# Substitutions in a minibinder against 5-carboxymethyl-2-hydroxymuconate isomerase

The starting design was a helical minibinder of 63 residues, set against a mostly helical surface of its target, 5-carboxymethyl-2-hydroxymuconate isomerase. Nothing was assayed; all structures and effects on binding were computed.

Target sequence: MPHLHLEYTANLTNLAVEKTLLRLNNVLMASGQFGSEFDIKSRAVKVETFLVGTSLSPRGFMAVRLSLLSGRSPQVKKQLSESLLAALQDLGDWPADIQVQLSVQVIDMDRESYSKVAIG

Starting design: MSEEELRKEYEKLKREFKEFVKKHGVDDDVPESAYRTVDKLPTYEERIKALFRIFESYLKEYQ

A model of the two together, with the target as the first chain:
Amino acid sequence: MPHLHLEYTANLTNLAVEKTLLRLNNVLMASGQFGSEFDIKSRAVKVETFLVGTSLSPRGFMAVRLSLLSGRSPQVKKQLSESLLAALQDLGDWPADIQVQLSVQVIDMDRESYSKVAIG
Amino acid sequence: MSEEELRKEYEKLKREFKEFVKKHGVDDDVPESAYRTVDKLPTYEERIKALFRIFESYLKEYQ
């Protein structure tokens, strides 16, 4: 059950957030790791207060965390993170005067404690 | 299927999805990003499967 969390700094003003989430969900579907597109839950948070390092230089970031049920190999998780990172790089509409850092982390969820139900 | 047959099938399928998107909606940079994602997969078998995974719901809706 994949949960995708995108955090992005407020100075990335050209970001089409909902389209970015859909691009990332398409990467997850392309991977063949998830049986139903309905199960993918993605969200984005605009980070209004942020600091990258110790410089006043214009800097920003996009950080993706993918939480998924445990049991996949390290190789599959690395492939997922690399594919998501490539999709972030592919956005290509970066503010010219901002140094942007992109990162993706895959986090295992405990299968025995995960509960869900669909209403409707 | 041979590698050449898989390649031809993939290119045909990708062309059909592009025409489908154009017919039923405005050309959207999200579908184009999906094709780029799929093109990075190492085999044509994986590319064909990935393309179907992404666009399956679109195809069912317009049958």

In a binder loop, Asp28 and Asp29 formed salt bridges with target Lys19 and Arg23, respectively, while Val30 lay against both partners and target Leu22. From binder helix 2, Ser33 met target Arg23, Arg36 paired with target Asp90, and Thr37 rested on target Val27. From helix 3, Ala50, Arg53 and Ile54 gathered around target Ala30. Each variant was compared with the working design, the best so far, beginning with this one.

## 1. D29E

When D29E was introduced, the predicted verdict for binding was severe impairment. Binder Asp29 had paired with target Arg23; the longer glutamate also reached target Lys19, and binder Ser57 gained contact with target Glu37. These added contacts did not explain the loss, and Asp29 stayed.

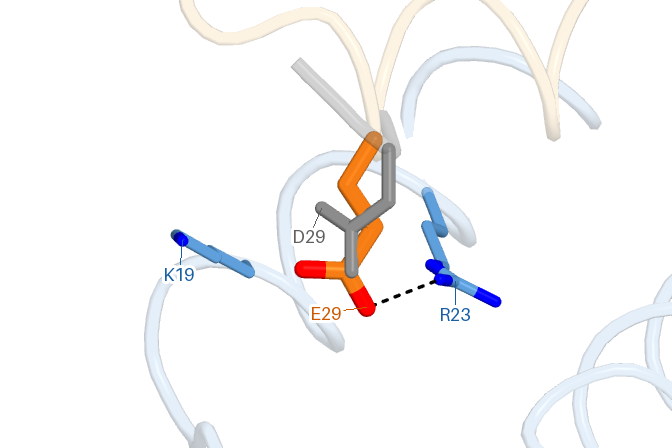
D29E near target Lys19 and Arg23, with the old side chain gray, the new one orange and target residues blue. Dashes in these pictures mark polar contacts in a single prediction; the discussion ignores those that don't recur across predictions.

## 2. L41K

With L41K, the binder was predicted to rank far below the working design. Leu41, in a binder loop, had only grazed target Ala30, and the lysine variant could not be placed reliably. A charge may be unwelcome beside that nonpolar methyl group, or leucine may support the binder's own fold.

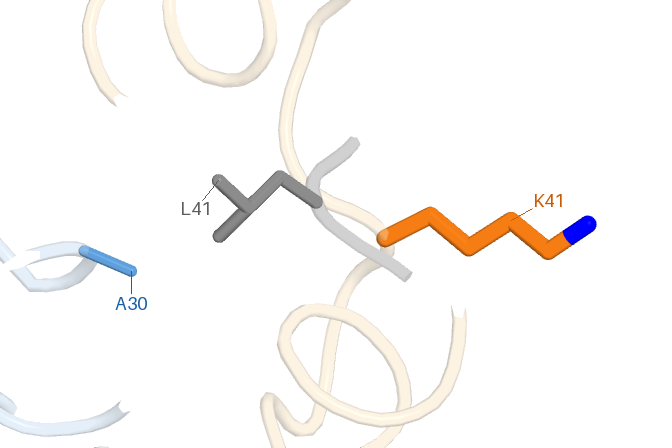
L41K laid onto the earlier pose, beside target Ala30.

## 3. S33D, R36Y and Y44L

In the S33D, R36Y and Y44L variant, modelled recognition of the target was much poorer. No dependable pose emerged. The substitutions replaced the serine against target Arg23, the arginine paired with target Asp90, and a helix 3 tyrosine that lacked steady target contact. Their effects could not be separated.

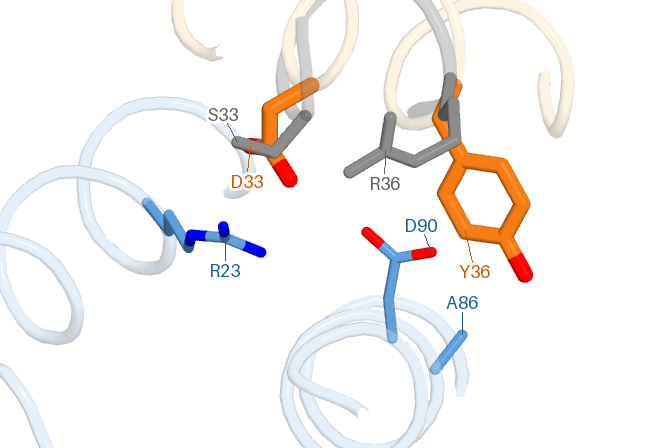
S33D and R36Y laid onto the earlier pose, with target Arg23, Ala86 and Asp90.

## 4. S33Y

The main point about S33Y was that it greatly weakened the predicted interaction. Binder Ser33 had fitted against target Arg23, whereas the variant's placement was uncertain. An aromatic ring may have needed more room than this part of helix 2 offered.

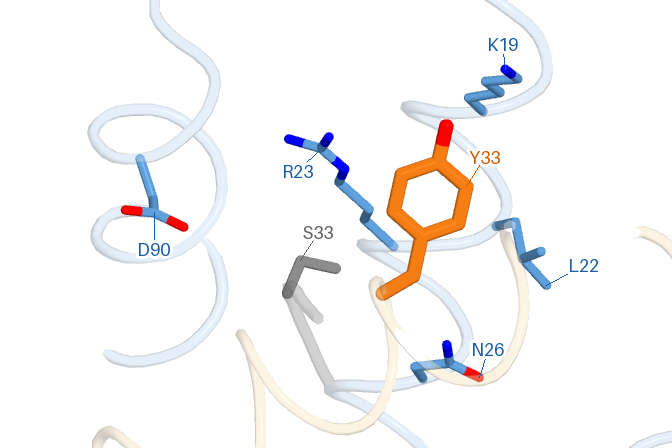
S33Y among target Lys19, Leu22, Arg23, Asn26 and Asp90.

## 5. A34L

Once A34L was introduced, the computed interaction weakened sharply. Ala34, in binder helix 2, had lightly touched target Asn26, and leucine left the complex poorly defined. A light contact need not imply a cavity to fill; the small alanine may have allowed the helix to approach.

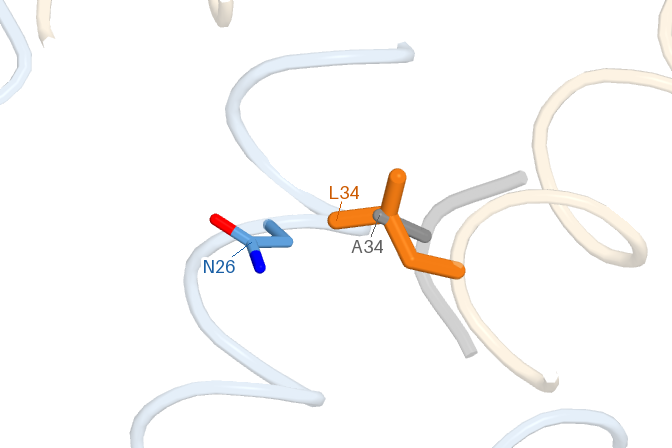
A34L laid onto the earlier pose, beside target Asn26.

## 6. R36N

When R36N was introduced, the forecast for binding was heavy impairment. Binder Arg36 had paired with target Asp90 while lying near the like charge of target Arg23. Neutral asparagine removed both attraction and repulsion, and gave no trustworthy pose. Relieving the repulsion was apparently not enough.

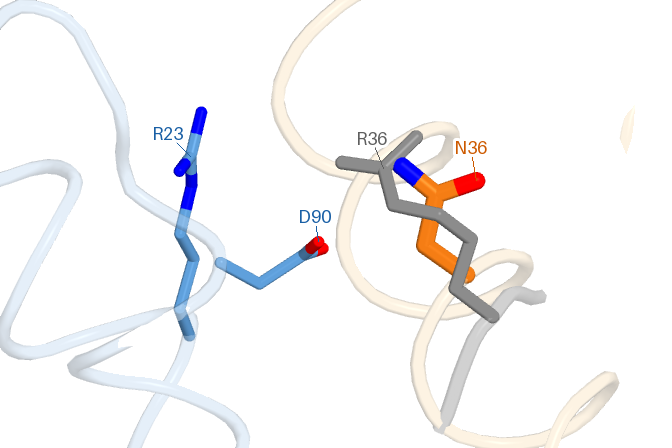
R36N with target Arg23 and Asp90.

## 7. V30Y, R36N and R53W

With V30Y, R36N and R53W, the binder was expected to rank far below the working design, still the starting sequence. Binder Val30 had nestled by target Leu22, and binder Arg53 had hydrogen-bonded to the backbone of target Ala30. The new contacts were unresolved. The aromatic rings may have crowded the interface, but R36N had already been damaging alone.

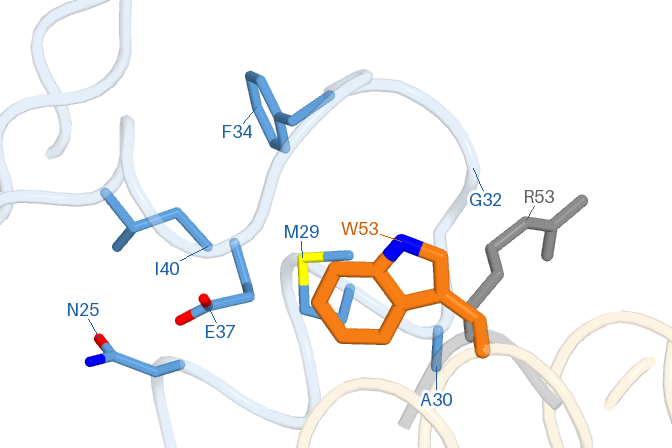
R53W laid onto the earlier pose, near target Met29, Ala30, Gly32 and Glu37.

## 8. R36D, T37V and R53N

In the R36D, T37V and R53N variant, predicted recognition was better, and this became the working design. The binder shifted. Its Asp36 made no steady contact, its Val37 lay on target Ala30 and Ser31 instead of Val27, and its Asn53 only brushed target Met29 and Gly35.

The binder loop also rearranged. Asp28 and Asp29 gained backbone hydrogen bonds to target Arg23 and Asn26, respectively. Asp29 gave up its salt bridge to target Arg23 and settled against target Leu22, while binder Val30 left target Lys19 and Leu22. No single substitution could be credited from this comparison.

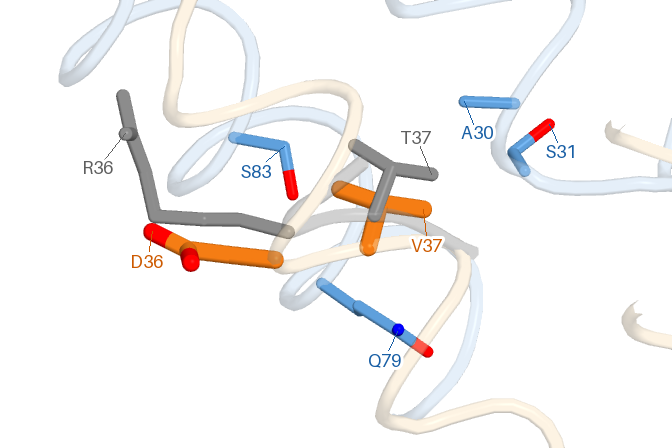
T37V and R36D with target Ala30, Ser31, Gln79 and Ser83, the old binder laid onto the new pose.

## 9. P31I, L41F and A50W

Taken together, P31I, L41F and A50W greatly weakened the modelled interaction. Binder Pro31 had rested on target Arg23, Val27 and Ala87, while binder Leu41 and Ala50 skimmed the surface around target Ala30. The variant had no reliable placement, perhaps because every replacement added bulk.

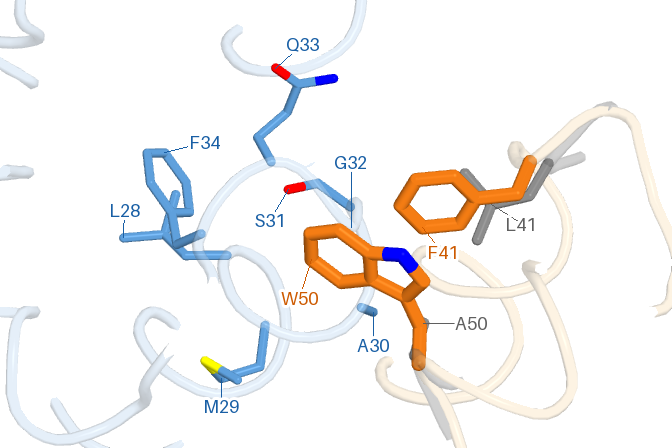
A50W and L41F laid onto the earlier pose, along target Leu28 through Phe34.

## 10. D29E

Once D29E was introduced into design 8, the predicted interaction strengthened, and the substitution was carried forward. Binder Glu29 kept the contact with target Leu22 and the backbone hydrogen bond to target Asn26, but lacked aspartate's salt bridge to target Lys19. The contacts did not account for the gain. The same substitution had been harmful in design 1, so its value depended on the surrounding sequence, possibly through the shifted pose.

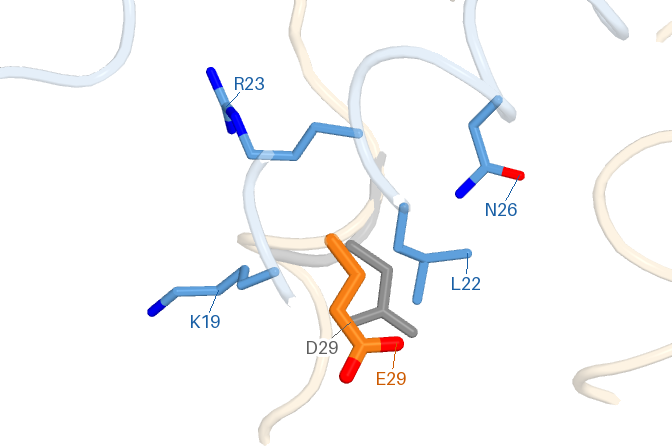
D29E with target Lys19, Leu22, Arg23 and Asn26.

## 11. D36R

When D36R was introduced, the computed verdict was severe impairment. Binder Asp36 had lacked a steady partner. Arginine regained the salt bridge to target Asp90 but pressed against positively charged target Arg23, and binder Pro31 lost contact with target Ala87. Since neutral asparagine had also fared poorly in the starting design, the negative charge of aspartate may itself have helped.

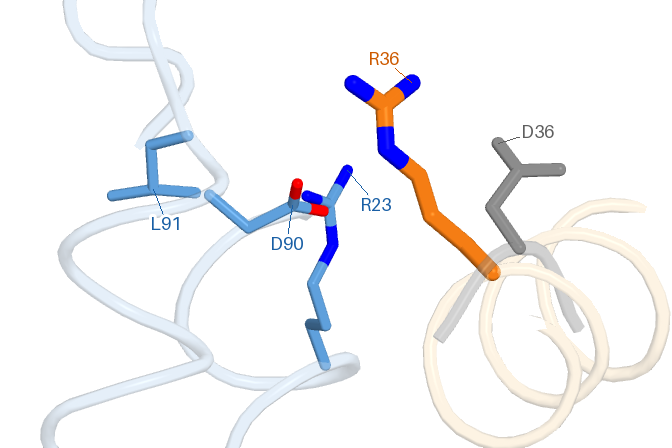
D36R with target Arg23, Asp90 and Leu91, the old binder laid onto the new pose.

## 12. V30Y, P31E and Y58Q

With V30Y, P31E and Y58Q, the binder's predicted rank fell far below the working design. Its Tyr30 reached target Leu22, but Glu31 lost proline's contacts with target Arg23 and Ala87, and Gln58 lost tyrosine's hydrogen bond to target Asn26. The pose moved, separating binder Asp28 from target Lys19 and Arg23. New contacts from binder Ser33 and Asp36 apparently could not compensate.

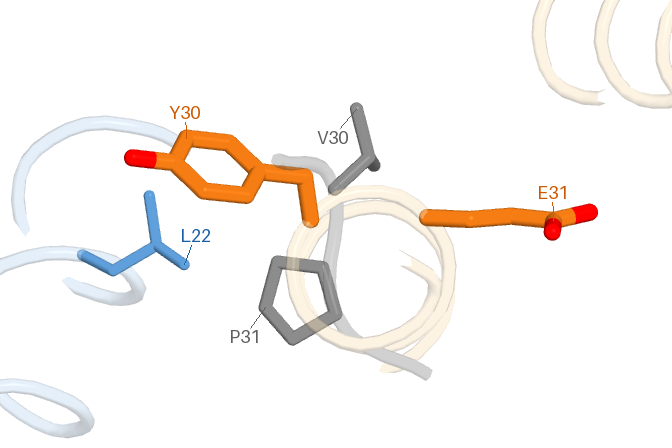
P31E and V30Y with target Leu22, the old binder laid onto the new pose.

## 13. L41F

In the L41F variant, computed recognition was much poorer. Binder Leu41 had just reached target Ala30 and Ser31; phenylalanine left the docking uncertain. Both a charged and an aromatic replacement had now fared badly, suggesting that leucine's shape mattered, perhaps within the binder itself.

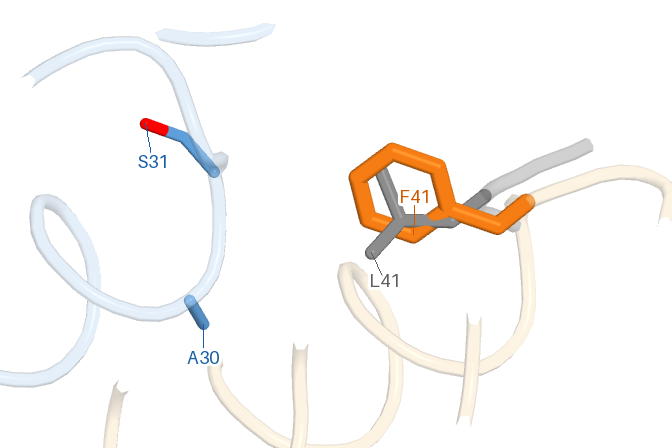
L41F beside target Ala30 and Ser31.

## 14. E32Y, V37W and I54M

The combined effect of E32Y, V37W and I54M was to weaken the predicted interaction greatly. Binder Glu32 had grazed target Asp90, while binder Val37 and Ile54 covered the target stretch from Met29 to Ser31. No credible arrangement emerged afterward. Tryptophan was plausibly too large for valine's place, although it was not tested alone.

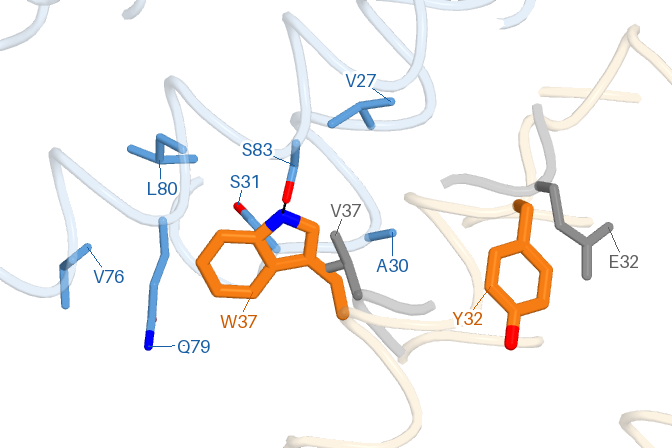
V37W and E32Y, with target residues including Val27, Ala30, Ser31 and Ser83.

## 15. P31Y

Once P31Y was introduced, the modelled interaction weakened drastically. Binder Pro31 had lain against target Arg23 and Ala87, but tyrosine found no lasting partner. As in design 12, the binder shifted and its Asp28 lost hold of target Lys19 and Arg23. Proline restricts the backbone, so it may have positioned the whole loop.

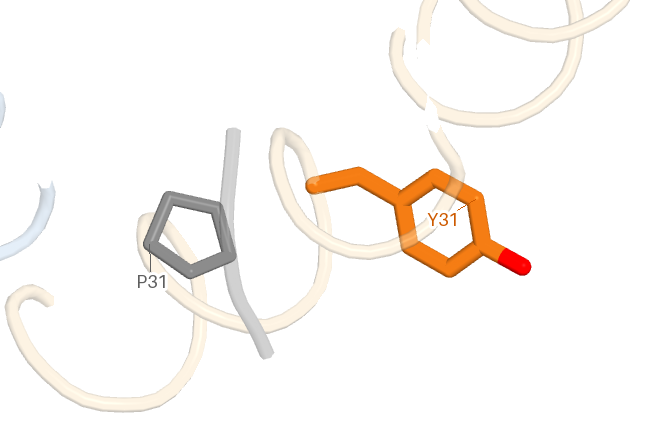
P31Y, the old binder laid onto the new pose, with no target residue close enough to draw.

## 16. E32K

When E32K was introduced, the expected result for binding was severe impairment. Glu32, in binder helix 2, had made only glancing contact with target Asp90. Lysine might seem a better neighbor for that acid, yet the variant could not be positioned with confidence. The contacts offered no explanation.

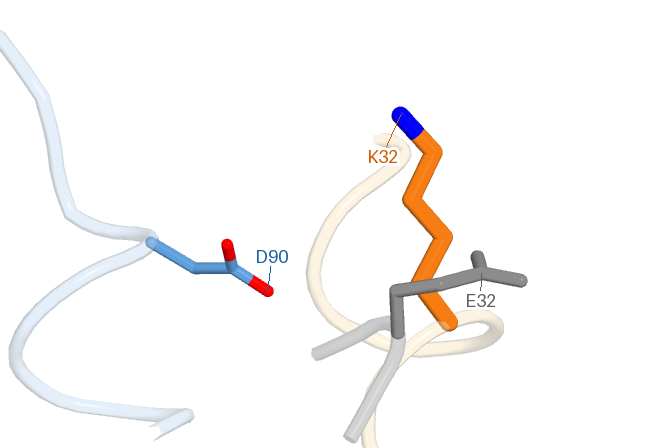
E32K laid onto the earlier pose, beside target Asp90.

## 17. V37T

With V37T, the binder was predicted to rank above the working design, design 10, and replaced it. Threonine resembles valine in shape but carries a hydroxyl. Binder Thr37 preserved the fit against target Ala30 and Ser31 and added a hydrogen bond to target Ser83, the likely source of the gain. The starting residue thus returned with different partners.

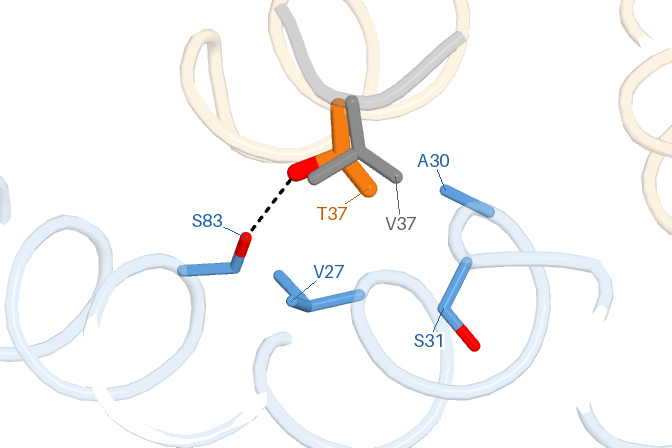
V37T with target Val27, Ala30, Ser31 and Ser83.

## 18. P31L

In the P31L variant, predicted recognition was far poorer. The fit of binder Pro31 against target Arg23 and Ala87 gave way to an ill-defined complex. Leucine, like tyrosine, could not stand in for proline, suggesting that the compact, rigid ring mattered more than nonpolar surface alone.

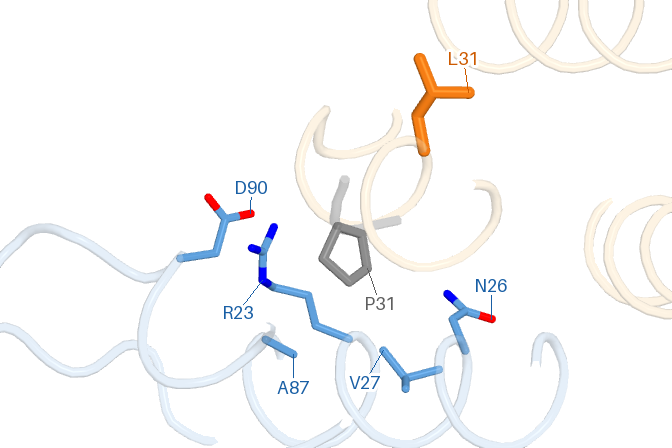
P31L laid onto the earlier pose, with target Arg23, Asn26, Val27, Ala87 and Asp90.

## 19. D28S, T37I and K49Q

The main point about D28S, T37I and K49Q was that together they greatly weakened the computed interaction. Binder Ser28 kept the backbone hydrogen bond to target Arg23, but a hydrogen bond replaced the salt bridge to target Lys19. Binder Ile37 extended its packing to target Val27 and Ser83 while losing the hydrogen bond to the latter. Binder position 49 had no steady contact before or after. Either polar loss could have contributed.

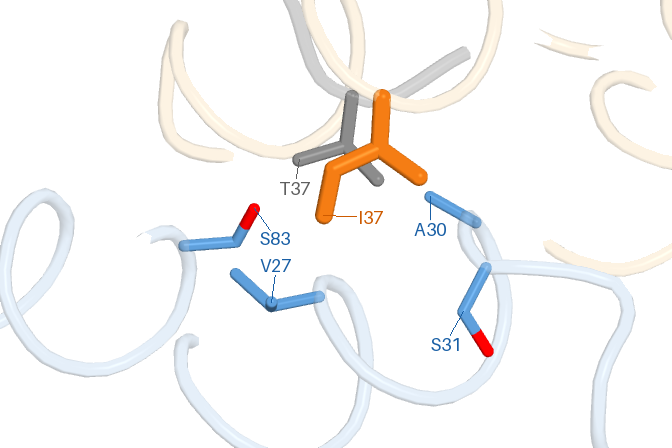
T37I with target Val27, Ala30, Ser31 and Ser83.

## The final design and what the target favors

Design 17 was the best overall and was predicted to bind far better than the start. It carried D29E, R36D and R53N, with position 37 returned to threonine.

Final design: MSEEELRKEYEKLKREFKEFVKKHGVDDEVPESAYDTVDKLPTYEERIKALFNIFESYLKEYQ

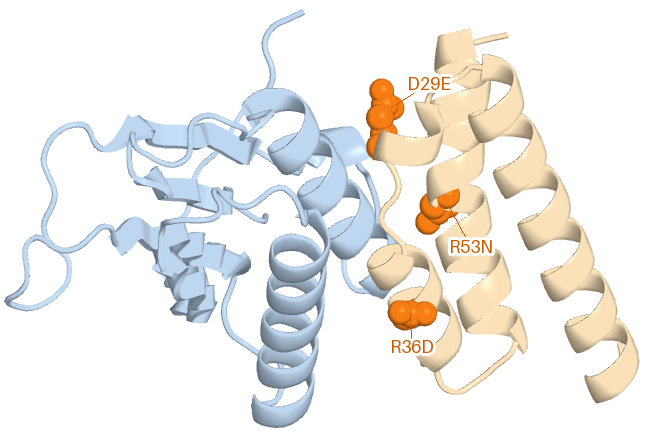
The whole final complex, with the target pale blue, the binder pale orange and side chains that differ from the start as orange spheres.

The predictions favored an acidic binder loop containing a proline. Asp28 paired with target Lys19 and made a backbone hydrogen bond to target Arg23, Glu29 met target Leu22 and Asn26, and Pro31 rested on target Arg23 and Ala87. Glutamate at position 29 was preferred only after the pose had shifted.

Along binder helix 2, the favored design used modest side chains: Ser33 against target Ala86, Ala34 against target Val27, and Val38 against target Ala30. Position 37 did best as threonine, which could both pack and hydrogen-bond to target Ser83. From helix 3, nonpolar Ile54 covered target Met29 and Ala30, and Tyr58 hydrogen-bonded to target Asn26, although neither was varied alone.

The predictions also favored keeping binder Glu32, Asp36 and Leu41 despite their sparse contacts. They disfavored replacing Pro31, returning arginine to position 36 beside target Arg23, and adding bulk along the contact face of helix 2.